Biochemist: What surface does this minibinder cover on its target, an isochorismatase family protein from Pyrodictiaceae?

Target: MLDPRNTVVVLIDVQEKLAKIIPNVDSILVNTRLLVSYALGEGIPVIVTKQVKLGEIVPELRDLLEGRAHVVEKKTFSCFGSKEFVSTLEKLERKTLVIAGLETHICVLQTVYDALERGYDVVVAVDAVGSQLASDHEYGLHAIEKLGAILLPAESIVYWLLKSAEHPRFKEALEEVKKRRKALLK

Starting binder: DFERRLRLRAEYRARLQAAKAEHDRQLRQVDAEGGNEVTPEVDARRRELTRAYNAWVRRLYAYYQRLLEQ

Co-folded model of the target and the binder:
């Protein structure tokens, strides 16, 4: 299913002004950090989008992403409305998008629709996306699944990419998994 | 006009799914020919096949977008 040689992570609009209005943002950021830290360590490309007027990328991810991710600004809700995003993605020559970010029912949903229409396979990290209203998030996920994207927890995505406990980076990944579980089980 | 657009979208999606299935088969074949081991040669073949798939789908998508604008 997931292959690190054919995967790109797309992190959508996780910016200060938007994050402030997301009630479960702390858990979303924990799960996003697990996914992105694993991806960067594995050499999986990460594209980060910033919607104009929503502020900077949240501090919780800034240290992880600085100098290590492709940053793209956009004015459109779908990432595919940005020529820079499309060009960046096409140059990477990957077929599978793993998507996280905000909001589930707007930018995430519209990006999933466009990605699938353009021949990408899409996996959404369900615990690394969110919306201000729980019902909008829930119906956004229903629409995303109906469109043909695969919905998985961030931890499941990491384990699929690892495939085996014998993976050279398994111990490093396990430490991040333990940090995630400790944070979420409090 | 509605029936034409519906037919064109269905046609595109069918061709897209066929292209996806063929690309999946090609990757499985390259992996099997390499003994299911990750090697530079297998990776290069896989990237070549993915590049070809992406280029084909870009052309297919552009073609149907033009037809839908008519």
């Amino acid at each position: 299913m997931l292959d690190p040689r054919n995967t790109v992570v797309v992190l959508i609009d996780v910016q200060e002004k938007l994050a402030k209005i997301i009630p479960n943002v702390d858990s979303i950021l924990v799960n996003t950090r697990l996914l992105v830290s694993y991806a960067l360590g594995e050499g999986i490309p990460v594209i980060v989008t910033k919607q104009v007027k929503l502020g900077e990328i949240v501090p919780e991810l800034r240290d992880l992403l600085e100098g290590r991710a492709h940053v793209v600004e956009k004015k459109t809700f779908s990432c595919f409305g940005s020529k820079e995003f499309v060009s960046t993605l096409e140059k990477l020559e990957r077929k599978t998008l793993v998507i996280a970010g905000l909001e589930t029912h707007i930018c995430v949903l519209q990006t999933v629709y466009d990605a699938l229409e353009r021949g990408y396979d899409v996996v959404v990290a369900v615990d690394a996306v969110g919306s201000q209203l729980a019902s909008d998030h829930e119906y956004g996920l229903h629409a995303i699944e109906k469109l043909g994207a695969i919905l998985l927890p961030a931890e499941s995505i990491v384990y699929w990419l690892l495939k085996s406990a014998e993976h050279p980076r398994f111990k490093e990944a396990l430490e991040e998994v333990k940090k995630r579980r400790k944070a979420l089980l409090k | 006009d509605f029936e034409r657009r519906l037919r064109l979208r269905a046609e595109y999606r069918a061709r897209l799914q066929a292209a996806k299935a063929e690309h999946d088969r090609q990757l499985r074949q390259v992996d099997a020919e390499g003994g299911n081991e990750v090697t530079p040669e297998v990776d290069a073949r896989r990237r070549e096949l993915t590049r070809a798939y992406n280029a084909w789908v870009r052309r297919l998508y552009a073609y149907y977008q033009r037809l839908l604008e008519q």

Structural biologist: Its two helices cover a charged patch: the target's N-terminal loop around R5, the stretch from E90 to K95, and a helix end and loop from E117 to D121. Every structure and outcome here comes from computation, with no affinity measured.

Biochemist: On the binder's second helix, T50 grazes target N6, E93 and K95, while R51 rests against E93. Suppose T50H and R51K were present. Would predicted binding weaken?

Structural biologist: Yes, it would. H50 hydrogen-bonds to target N6 and K51 still meets E93, but binder H23 loses its hydrogen bond to K95. The contacts offer no clear explanation.

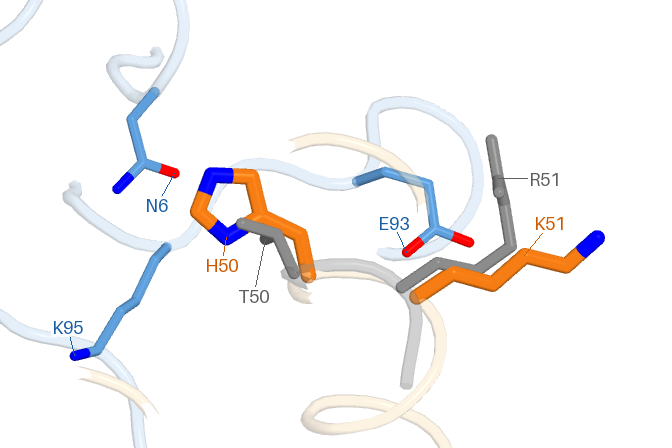
T50H and R51K near target N6, E93 and K95, with old side chains gray, new ones orange and target residues blue. Only one of the repeated predictions is pictured each time, with dashes for its possible hydrogen bonds; some don't hold up in repeat predictions, and the text doesn't count them.

Biochemist: In the first helix, K20 pairs with target D121 and touches G119 and Y120, while H23 hydrogen-bonds to K95. Is predicted binding better or worse after K20Y and H23R?

Structural biologist: Far worse, with no reliable placement on the target. Removing a salt bridge and putting arginine near target K95 could both hurt.

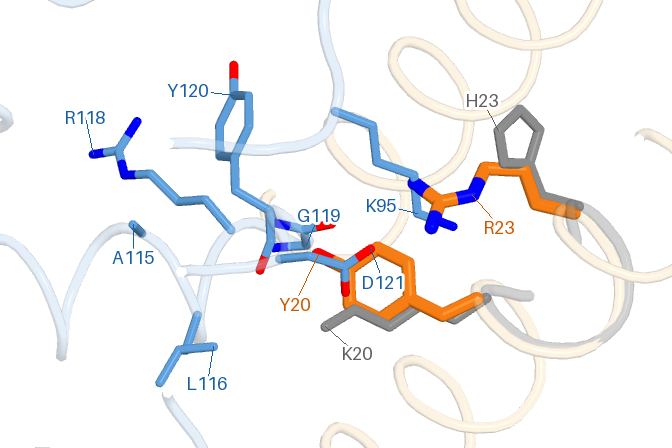
K20Y and H23R overlaid on the earlier pose, near target K95, G119, Y120 and D121.

Biochemist: In the second helix, R46 pairs with target D3 but crowds the positive R5, and N54 skims E93 and R94. What do you estimate for R46H with N54R?

Structural biologist: They likely improve binding, giving us a new lead. H46 lies against target R5 without the charge conflict. R54 packs on Y120 and hydrogen-bonds to it and the R118 backbone. Either mutation could outweigh the contacts lost elsewhere.

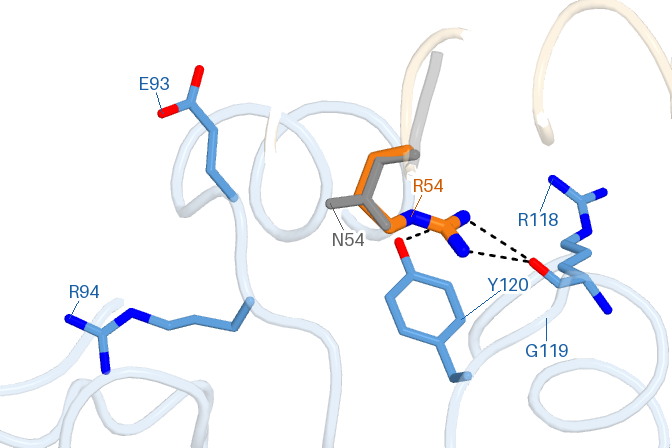
N54R among target E93, R94, R118, G119 and Y120.

Biochemist: L16 sits against target G119, and A44 has no lasting contact. Suppose the current lead had L16V and A44R. Would it bind more poorly?

Structural biologist: No, it is predicted to be about as good, so the lead stays. V16 only brushes G119 and R44 engages nothing, suggesting a slightly smaller side chain is tolerated at 16.

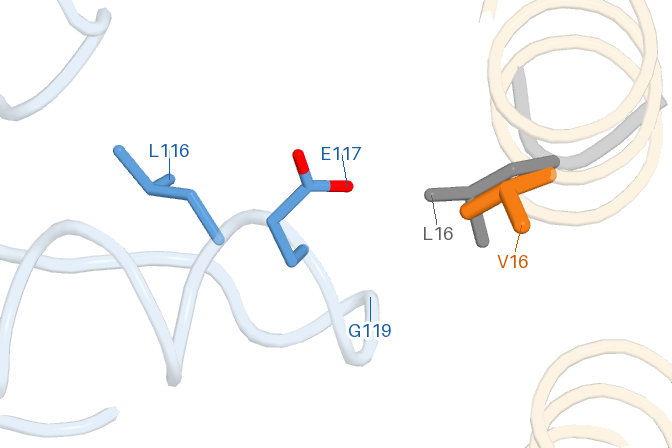
L16V beside target L116, E117 and G119.

Biochemist: Y53 hydrogen-bonds to the backbone of that same G119. Better or worse after L16G and Y53F?

Structural biologist: Worse, in the prediction. G16 loses contact, and F53 packs against target K95 but lacks the hydroxyl for that bond. Glycine may also loosen the helix.

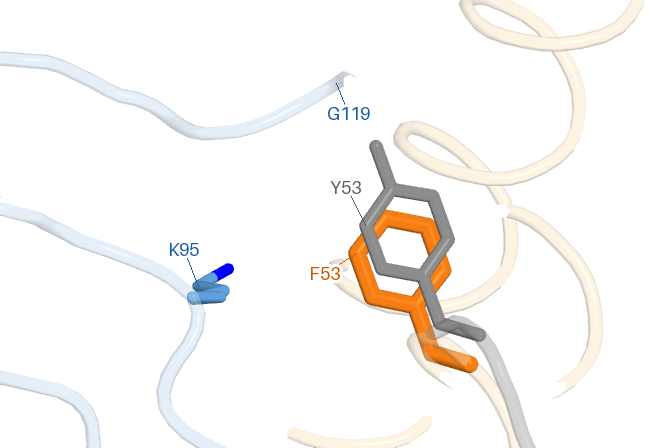
Y53F near target K95 and G119.

Biochemist: R13 forms a salt bridge with target E117, and D43 with target R5. Your estimate for R13N and D43G?

Structural biologist: They likely impair binding severely, and no convincing pose emerges. Losing charge pairs at both ends of the site together may be too much.

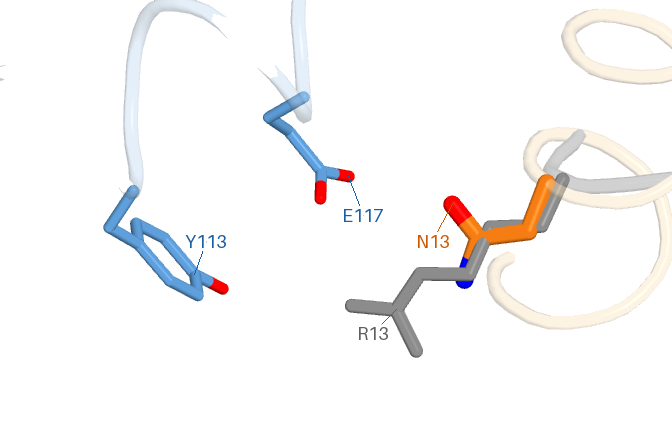
R13N overlaid on the earlier pose, near target Y113 and E117.

Biochemist: Suppose we had L16F and H23Q, where leucine meets target G119 and histidine leans on K95. Poorer binding?

Structural biologist: Yes, much poorer, as modelled. F16 still reaches G119, while Q23 hardly meets K95. A ring may fit awkwardly at 16, or histidine's packing may be missed.

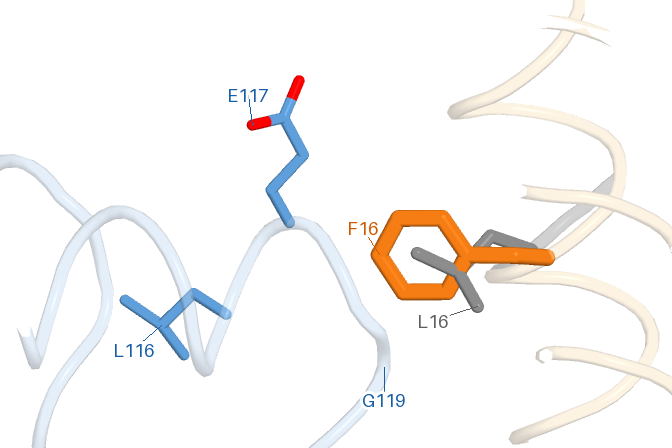
L16F beside target L116, E117 and G119.

Biochemist: D43 pairs with target R5, and Y63, also in the second helix, has no regular partner. Better or worse after D43T and Y63E?

Structural biologist: Better, by prediction, and this becomes the current lead. T43 packs against R5, E63 stays off the interface, and binder R9 gains a salt bridge to target E117. The charge at 43 seems dispensable, though neither mutation can claim the gain alone.

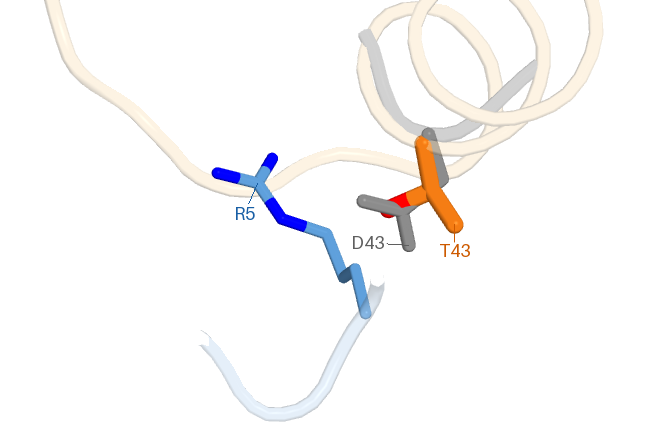
D43T beside target R5.

Biochemist: R47 sits near the like-charged target R94, while Y53 contacts K95 and G119. Estimate the effect of R47Y and Y53L.

Structural biologist: They likely impair binding greatly. Neither new residue holds a contact, and binder R51 and R54 lose salt bridges to target E93 and E90. Losing the tyrosine at 53 may outweigh any relief from repulsion.

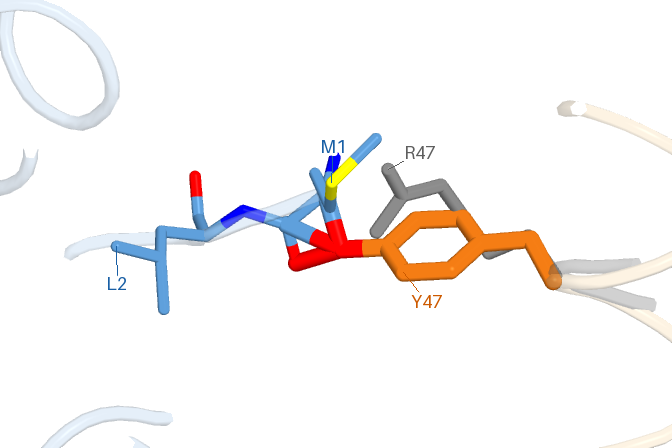
R47Y near target M1 and L2, with the old binder overlaid on the new pose.

Biochemist: R13 pairs with target E117, and R58 with target E90. Suppose R13S and R58I were present. Would binding suffer?

Structural biologist: Yes, it is expected to. S13 loses contact, and I58 touches E90 without pairing with it. These acidic spots probably prefer long, positive partners.

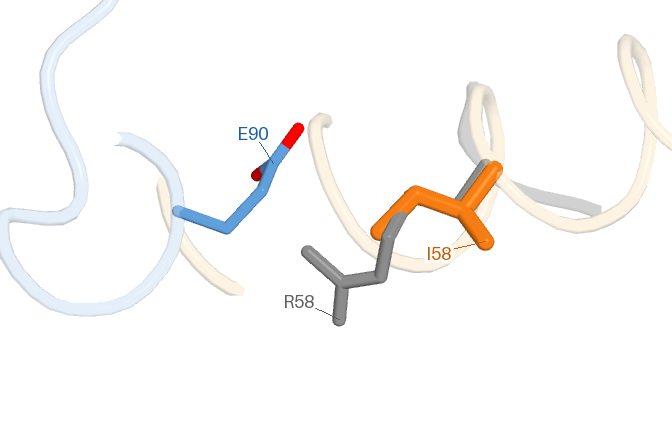
R58I beside target E90.

Biochemist: L16 lies on target G119, and H46 on target R5. Better or worse after L16Y and H46W?

Structural biologist: Worse, the prediction says. Y16 hydrogen-bonds to the G119 backbone and W46 spreads over D3, R5 and N6, but binder R13 loses its bridge to E117. The added bulk may disturb the fit.

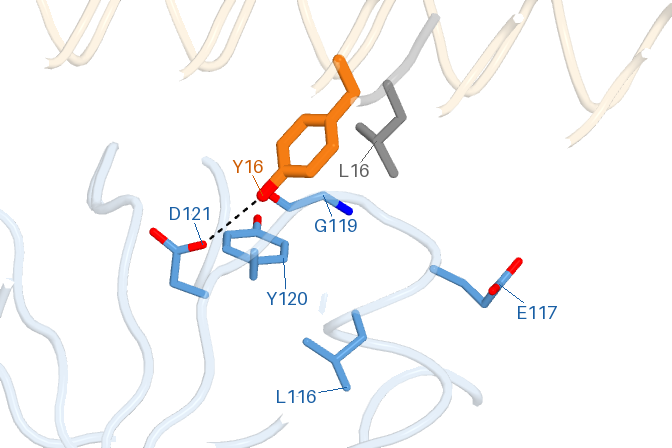
L16Y near target L116, E117, G119, Y120 and D121.

Biochemist: R9 and R13 both pair with target E117. Your estimate for R9K and R13K?

Structural biologist: They likely maintain binding, and the lead is unchanged. Both bridges go, with K9 just grazing target Y113, while binder K20 and Y61 gain packing. Perhaps nearby positive charge suffices.

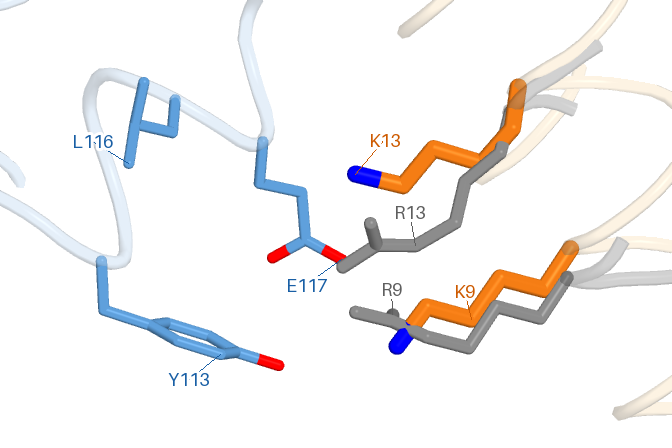
R9K and R13K near target Y113, L116 and E117.

Biochemist: Y12, in the first helix, hydrogen-bonds to the target's E117 backbone, and Y61, in the second, packs against R118. Suppose Y12F and Y61W were present. A poorer binder?

Structural biologist: Yes, as computed. W61 covers E117 and R118, but F12 cannot make the hydrogen bond, a plausible cost.

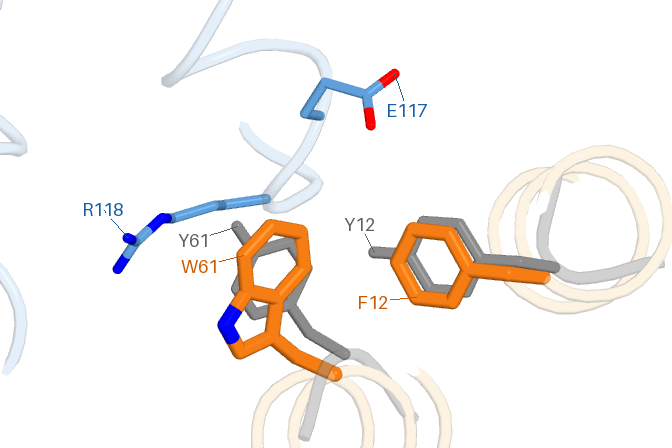
Y12F and Y61W beside target E117 and R118.

Biochemist: For those same tyrosines, better or worse after Y12K and Y61F?

Structural biologist: Predicted to be far worse. F61 stays on target R118, and K12 keeps the backbone bond and pairs with E117, but binder R9 and R13 lose their bridges. Lysine may compete with them, so the bond alone seems insufficient.

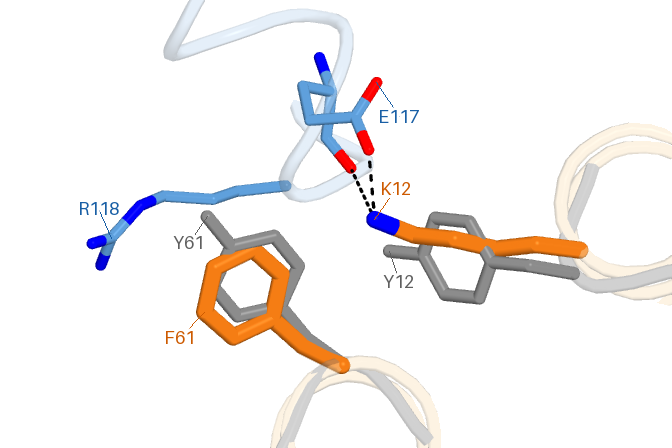
Y12K and Y61F beside target E117 and R118.

Biochemist: And your estimate for Y12I and Y61Q at those two contacts?

Structural biologist: They likely impair binding sharply. Q61 touches target R118 and hydrogen-bonds to the E117 backbone, but I12 loses contact. Tyrosine's ring and hydroxyl may both matter, although no step separates 12 from 61.

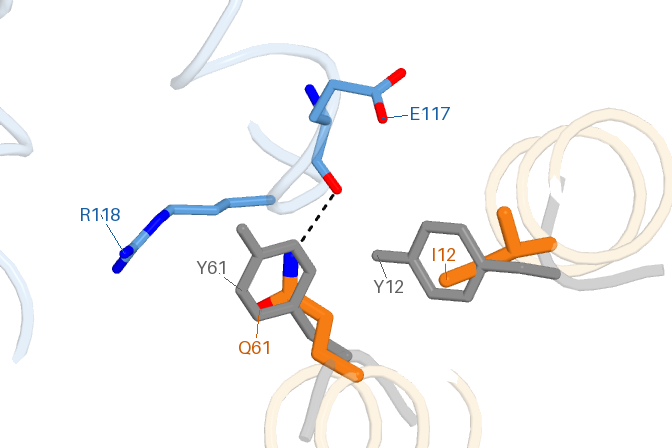
Y12I and Y61Q beside target E117 and R118.

Biochemist: Which design comes out best?

Structural biologist: The one carrying D43T, R46H, N54R and Y63E. It has a confidently modelled interface and is predicted to bind far better than the start.

Final binder: DFERRLRLRAEYRARLQAAKAEHDRQLRQVDAEGGNEVTPEVTARHRELTRAYRAWVRRLYAEYQRLLEQ

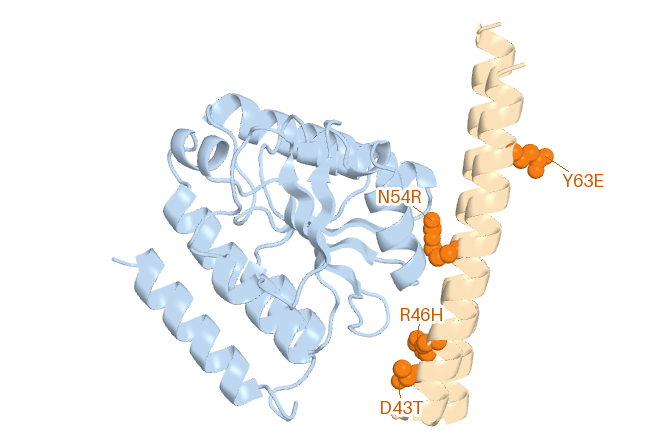
The final complex, with the target pale blue, the binder pale orange and changed side chains as orange spheres.

Biochemist: So what does this target want?

Structural biologist: The predictions favor positive side chains facing its acids: binder 9 and 13 at E117, 20 at D121, and 51, 54 and 58 at E93 and E90, with R54 also gripping R118 and Y120. They favor tyrosines at 12 and 53 for bonds to the target backbone, and at 61 against R118. Leucine or valine suits 16, histidine at 23 meets target K95, and threonine at 43 and histidine at 46 suit target R5.

Since the mutations come in pairs, individual roles remain inferences. Still, the predictions argue against glycine or aromatic rings at 16, replacing those tyrosines, or removing several positive charges from the acidic patches.